# Designing a nanobody against a Bacillaceae peptidoglycan-binding protein

How can a binder grip a surface that mixes exposed charges with hydrophobic side chains? It must cover the greasy parts while leaving the polar groups with partners or access to water. That is the problem posed by this site, formed by helices and loops of a Bacillaceae peptidoglycan hydrolase-like protein with a peptidoglycan-binding domain. All structures and outcomes here are computed predictions, untested by experiment.

Target sequence: MILRHGDRGKNVEQLQEDLLTLGENLPNYGADGHFGDETEAAVRSFQSRHNLHVDGVVGPETFGQIERLLAADEELYRVQVGAFSTRENAETIEEQLKNDGYDTYIVKG

Starting nanobody: QVQLQESGGGLVQAGGSLRLSCAASGGKHPLDTMGWFRQAPGKEREFVAASVGSGGTTYYADSVRGRFTISRDNAKNTVYLEMNSLKPEDTAVYYCAADRYVLDDPDEPENYFFWGQGTQVTVSS

Predicted complex (target, then binder):
Amino acid sequence: MILRHGDRGKNVEQLQEDLLTLGENLPNYGADGHFGDETEAAVRSFQSRHNLHVDGVVGPETFGQIERLLAADEELYRVQVGAFSTRENAETIEEQLKNDGYDTYIVKG
Amino acid sequence: QVQLQESGGGLVQAGGSLRLSCAASGGKHPLDTMGWFRQAPGKEREFVAASVGSGGTTYYADSVRGRFTISRDNAKNTVYLEMNSLKPEDTAVYYCAADRYVLDDPDEPENYFFWGQGTQVTVSS
């Protein structure tokens, strides 16, 4: 299966959601199911970051890397650095950790 | 991550029937394509059947059309292969395969990211 500029539909929407999950940007249209210039740019950026052939076309190699990265995200070892009764206190610690170079996020639960 | 588990294989006489099941577990996203492939000793893995997309469009290899039926229970994340009028030529390891995308060429094994371990089907003459 190949997805490229001009393609439309559910597969394009899923690709766009995957690219957003994996840290690419779709600032104007988001996951709208239309493979346009901004989606092609996000694909080229993804391919470059992961040392793939940079052609802006999503084929088996690019799909494979997407799936591997999504699976690897599920296997991360996470360290919870605190539990707070207010979001503001959690955000204070998160900002300190981000300033120290850590990639962080907050979960409510 | 997604894991696929086949069951229902076994030994059956020619002309008999079997029903294979493949249960999917562990994924965060729906599997839009699920299918069956098979591999006999000394042969390449070949396409059997697929169920594609939310509409459940079915595809069959010519060698099994009219004898095999693929179906899907989305609530259980399970795909089935009902095999009737079995022939010795149907003897193979049957593999479940799946992908998160709606495949437009579901008969190509390289398009599937997720695979089961396989279940043996043996059809005696």

Numbering runs sequentially along each chain, without an antibody scheme. The nanobody meets the target mainly through CDR3, its third binding loop, with help from CDR1. Each candidate makes one substitution in the incumbent, the best design so far.

## 1. Y101→R

The binder's Y101, in CDR3, lies against target M1, N11, Q14, L15 and F63, and hydrogen-bonds to D18 and the L15 backbone. After Y101→R, how well does the nanobody bind?

Probably about as well as before, so the starting design stays. Arginine keeps contact with M1 and F63 but loses the rest. Its long stem and flat, polar tip may partly stand in for tyrosine.

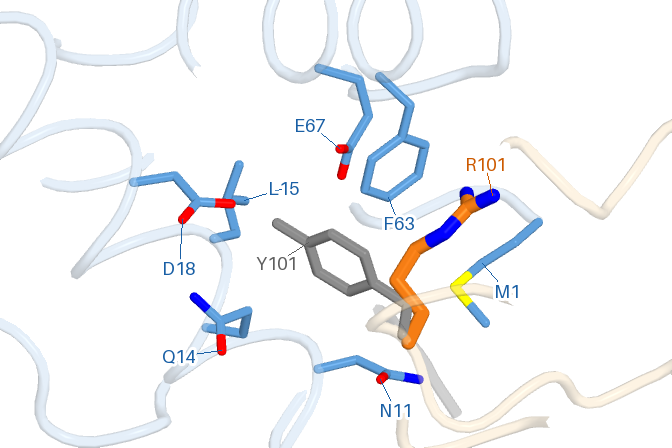
Y101→R near target M1, N11, Q14, L15, D18, F63 and E67, with the old side chain gray, the new one orange and target residues blue. In every panel, a dashed line is a polar contact in that particular model; the text goes by what most predictions agree on, which may be fewer bonds.

## 2. Y101→M

The same tyrosine offers the target both a ring and a hydroxyl. What is the net effect of Y101→M?

A large predicted loss in binding, and tyrosine stays. The candidate has no reliable placement on the target. Methionine is flexible and hydrophobic, but lacks the flat, hydrogen-bonding end that tyrosine and arginine share.

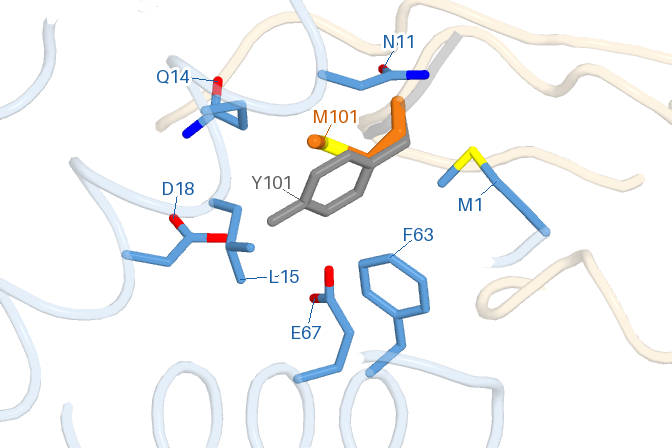
Y101→M overlaid on the incumbent's pose, near target M1, L15, D18 and F63.

## 3. R100→D

In CDR3, the binder's R100 forms salt bridges with target D18 and E67. Can R100→D be regarded as beneficial?

No, it is predicted to be strongly detrimental and is dropped. No dependable complex emerges. Aspartate would remove the bridges and bring negative charge toward an acidic patch, a likely source of repulsion.

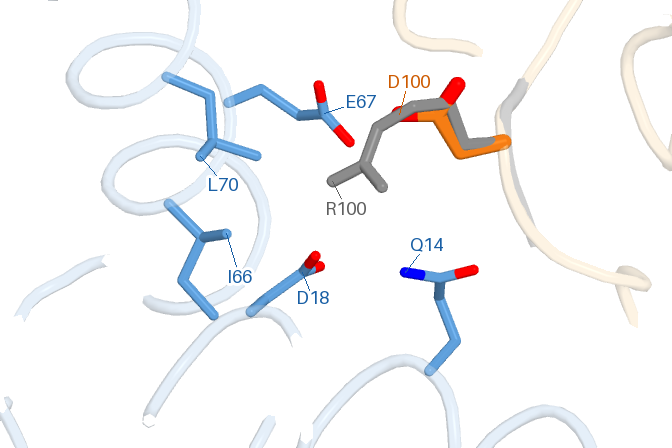
R100→D overlaid on the incumbent's pose, near target Q14, D18, I66, E67 and L70.

## 4. Y101→L

The binder's Y101 touches hydrophobic target residues M1, L15 and F63 as well as polar ones. Is Y101→L worth making?

Probably not, as binding is predicted to fall sharply, and tyrosine stays. The binder's position becomes uncertain. Leucine is shorter and cannot hydrogen-bond through its side chain, suggesting that hydrophobicity alone is insufficient here.

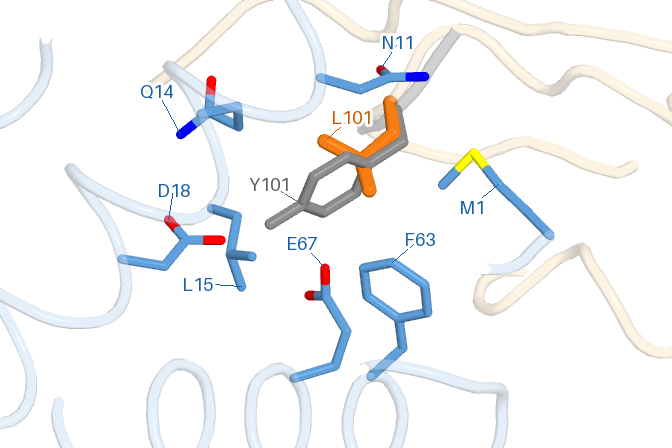
Y101→L overlaid on the incumbent's pose, near target M1, L15, D18 and F63.

## 5. V102→N

The binder's V102, also in CDR3, hydrogen-bonds through its backbone to target N11. How well does the V102→N candidate bind?

Probably about as well as the incumbent, which is retained. The backbone bond survives, as it needs no particular side chain, and asparagine adds no contact.

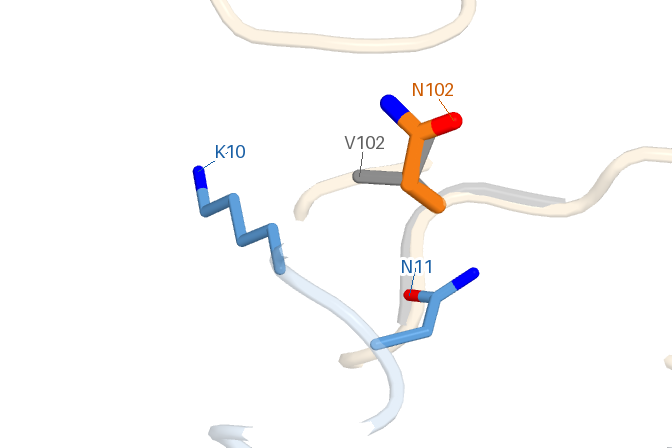
V102→N beside target K10 and N11.

## 6. V102→E

Besides bonding to target N11, the binder's V102 sits near target K10. What is the net effect of V102→E?

Essentially none is predicted, so valine stays. Glutamate keeps the backbone bond and adds a salt bridge to K10. An exposed ion pair may barely repay the cost of displacing water from its charges.

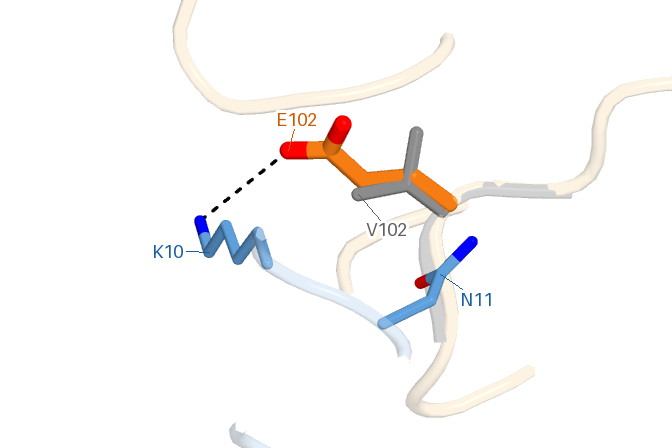
V102→E beside target K10 and N11.

## 7. F113→T

Late in CDR3, the binder's F113 rests against target E67. Does F113→T help engage the target?

No, the prediction is far worse, and phenylalanine stays. The candidate finds no convincing binding position. Small, polar threonine probably cannot cover the stretch of helix that the ring does.

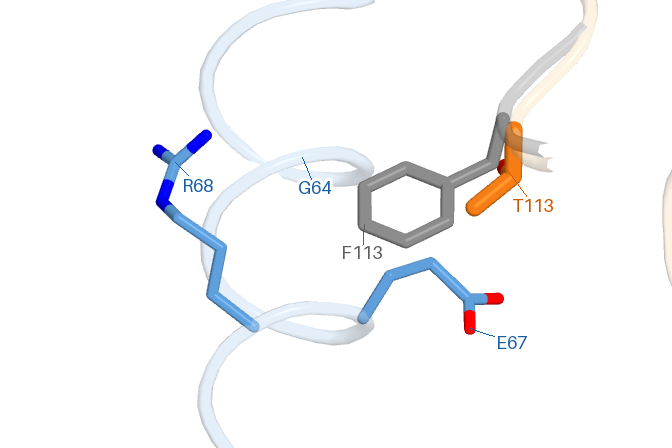
F113→T overlaid on the incumbent's pose, near target G64, E67 and R68.

## 8. L103→V

The binder's L103, in CDR3, makes a hydrophobic contact with target M1. Is L103→V worthwhile?

Probably not, since a steep drop in binding is predicted, and leucine stays. The modelled complex is no longer trustworthy. Valine is shorter and branches next to the backbone, so it may fall short of M1 or alter the loop's shape.

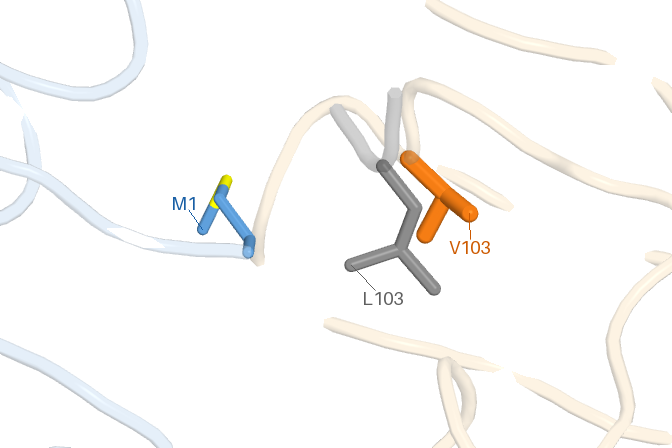
L103→V beside target M1.

## 9. F113→I

The binder's F113 presents an aromatic face to target E67. After F113→I, how well does the nanobody bind?

Probably far less well, so the incumbent stands. No credible pose is found. Isoleucine is hydrophobic but, like threonine, branches early and lacks a ring, which suggests that shape and reach matter here.

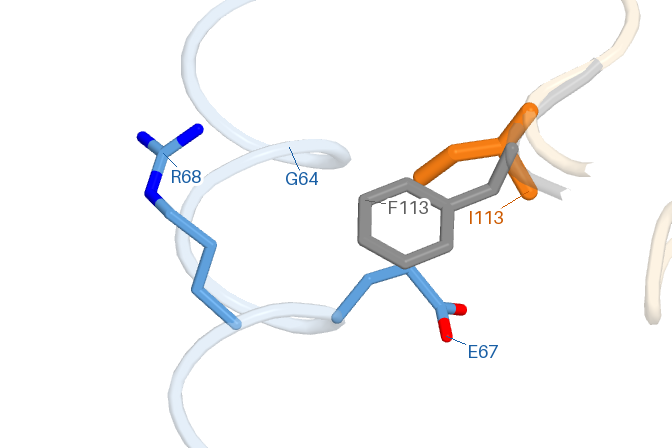
F113→I near target G64, E67 and R68.

## 10. V102→W

The binder's V102 contributes only its backbone bond to target N11. What is the net effect of V102→W?

A predicted gain in binding, and this candidate becomes the incumbent. Tryptophan keeps the bond and lies against target K10. Its broad ring can cover lysine's hydrocarbon stem, which may explain why it helps where asparagine and glutamate do not. Elsewhere, binder D105 gains a hydrogen bond to the target's M1 backbone, while binder K28 loses contact with target E74.

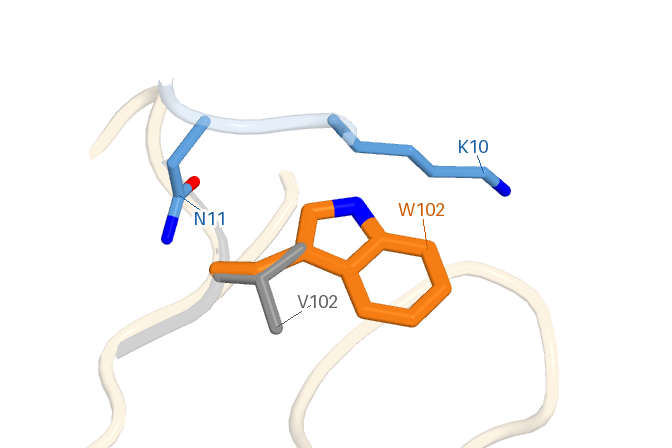
V102→W beside target K10 and N11.

## 11. D104→W

The binder's D104, in CDR3, only grazes target M1. Can D104→W be regarded as beneficial?

Yes, it is predicted to improve binding and is carried forward alongside W102. The new ring settles against target M1 and L3, and binder K28 regains its contact with target E74. A large nonpolar surface plausibly suits this hydrophobic patch better than a carboxylate does.

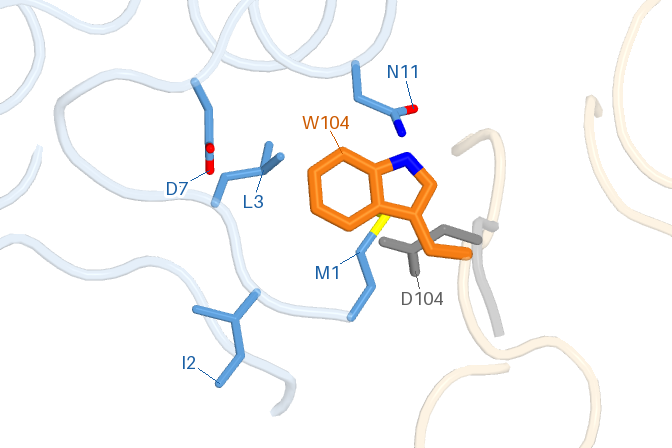
D104→W near target M1, I2, L3, D7 and N11.

## 12. T58→A

The binder's T58, in CDR2, has no lasting contact with the target. Is T58→A worth making?

Not for binding, as no change is expected, and threonine stays. Alanine makes no lasting contact either, consistent with a position outside the interface.

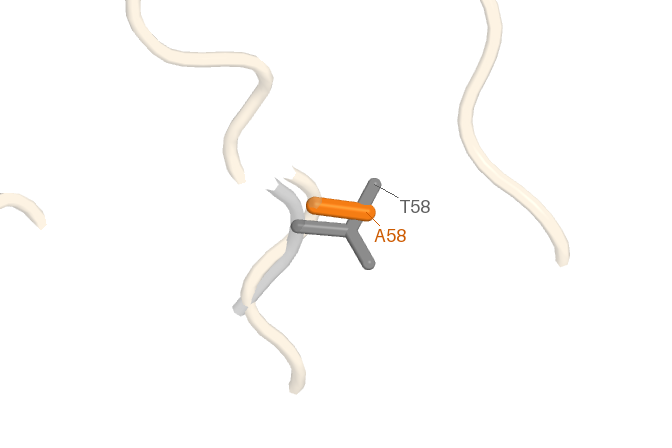
T58→A, with no target residue close enough to be drawn.

## 13. H29→Y

The binder's H29, in CDR1, makes no persistent contact with the target. How well does the H29→Y candidate bind?

Probably much less well, and histidine stays. Tyrosine does reach target L70, so the contacts do not explain the loss. The larger ring might disturb CDR1, but that is conjecture.

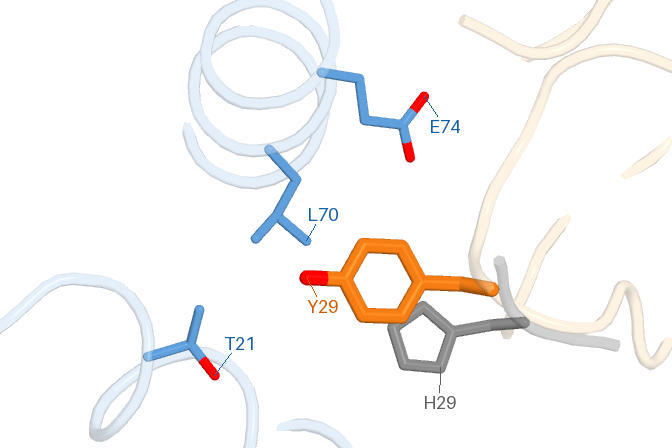
H29→Y near target T21, L70 and E74.

## 14. D32→R

The binder's D32, in CDR1, forms a salt bridge with target K10. What is the net effect of D32→R?

A large predicted gain in binding, and R32 joins both tryptophans in the incumbent. The salt bridge gives way to a hydrogen bond with target Q14, and binder W102 now also rests against target N11. Arginine's reach may let the loops seat better, and its charge may suit a target that is acidic overall.

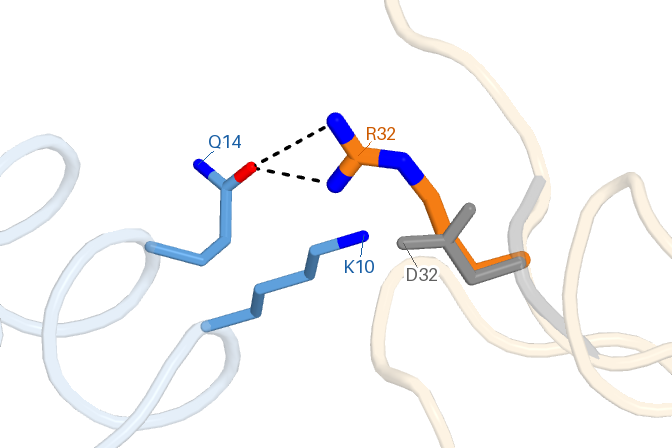
D32→R near target K10 and Q14.

## 15. G26→E

In CDR1, the binder's G26 just brushes target E74. Does G26→E help engage the target?

No, it is predicted to be inconsequential and is not kept. Glutamate finds no steady partner and presumably remains in water. The binder's framework residue Q1 picks up a contact with target A71, without evident benefit.

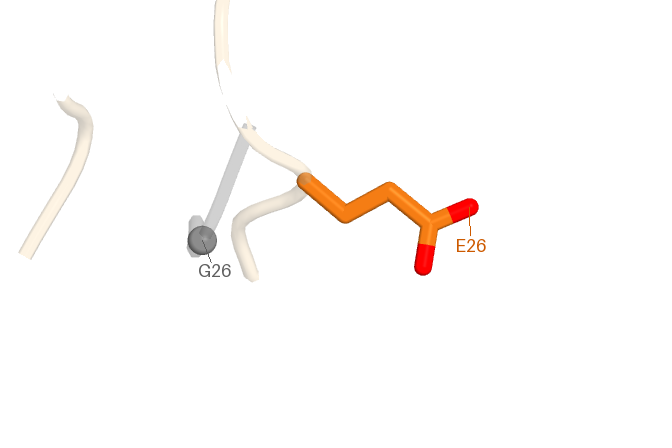
G26→E, with no target residue close enough to be drawn.

## 16. Y101→D

The binder's Y101 still sits among target M1, N11, Q14, L15 and F63, bonded to D18 and the L15 backbone. Is Y101→D worthwhile?

Probably not, since binding is predicted to fall heavily, and tyrosine stays. The binder cannot be placed with confidence. Aspartate is likely too short to fill the space and would bring like charge toward D18.

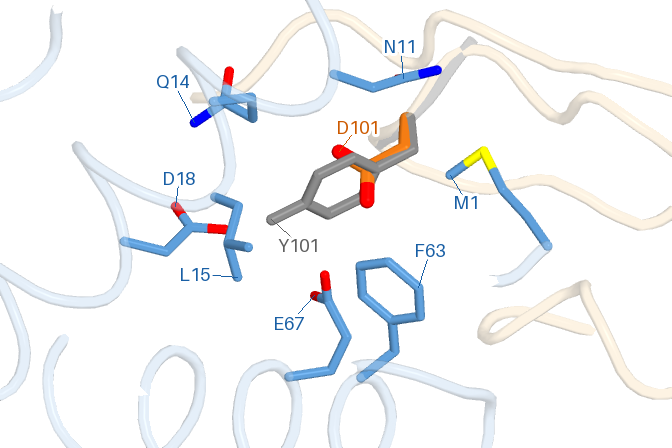
Y101→D overlaid on the incumbent's pose, near target M1, L15, D18 and F63.

## 17. N111→G

The binder's N111, in CDR3, hydrogen-bonds to the target's M1 backbone. After N111→G, how well does the nanobody bind?

Probably about as well as before, and asparagine is retained. Glycine loses the contact, so this bond appears dispensable, perhaps because binder L103, W104 and D105 also hold M1.

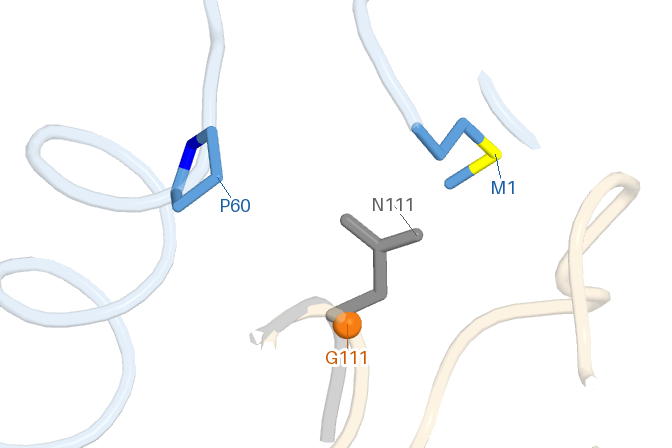
N111→G near target M1 and P60.

## 18. F113→L

In the incumbent, the binder's F113 spans target G64, E67 and R68. What is the net effect of F113→L?

A predicted loss in binding, so phenylalanine stays. Leucine touches F63, G64 and E67 but loses R68. Like phenylalanine, it branches farther from the backbone than threonine or isoleucine, which may preserve the pose, though it lacks the ring's broad face.

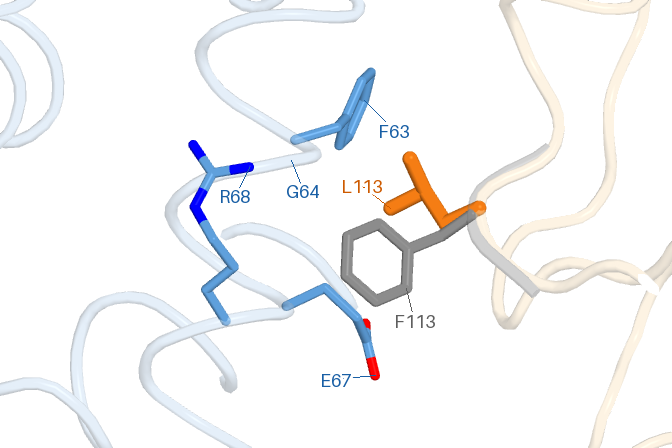
F113→L near target F63, G64, E67 and R68.

## What this target wants from a binder

The best design is D32→R/V102→W/D104→W, with a confidently modelled interface and predicted binding far better than at the start.

Final sequence: QVQLQESGGGLVQAGGSLRLSCAASGGKHPLRTMGWFRQAPGKEREFVAASVGSGGTTYYADSVRGRFTISRDNAKNTVYLEMNSLKPEDTAVYYCAADRYWLWDPDEPENYFFWGQGTQVTVSS

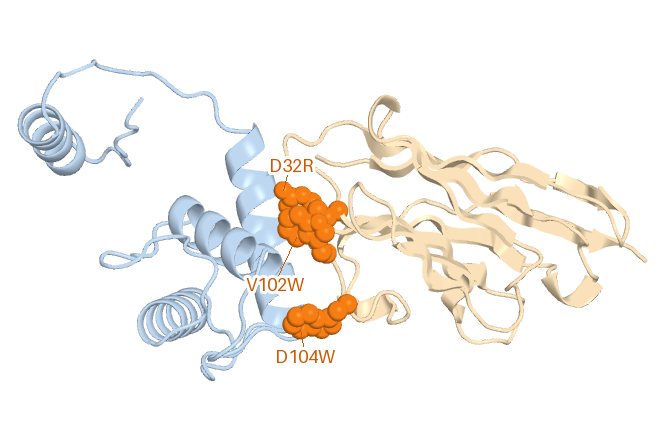
The final complex, with the target pale blue, the binder pale orange and side chains that differ from the start shown as orange spheres.

The predictions favor an interface carried by CDR3. Binder position 100 wants positive charge facing target D18 and E67. Position 101 wants a long side chain with a flat, polar end, either tyrosine or arginine, over target M1 and F63. Leucine at 103 and tryptophan at 104 cover the target's hydrophobic N-terminus, tryptophan at 102 covers K10 and N11, and phenylalanine at 113 lies along the helix bearing E67. In CDR1, arginine at 32, reaching target Q14, is strongly favored over aspartate.

The predictions argue against aspartate at binder positions 100 and 101, methionine or leucine at 101, valine at 103, smaller nonaromatic residues at 113 and tyrosine at 29. The substitutions tried at 26, 58 and 111 matter little. An added contact alone is a poor guide, and the modelled gains come from large side chains that reach target M1, L3, K10 and Q14 while leaving the central contacts intact.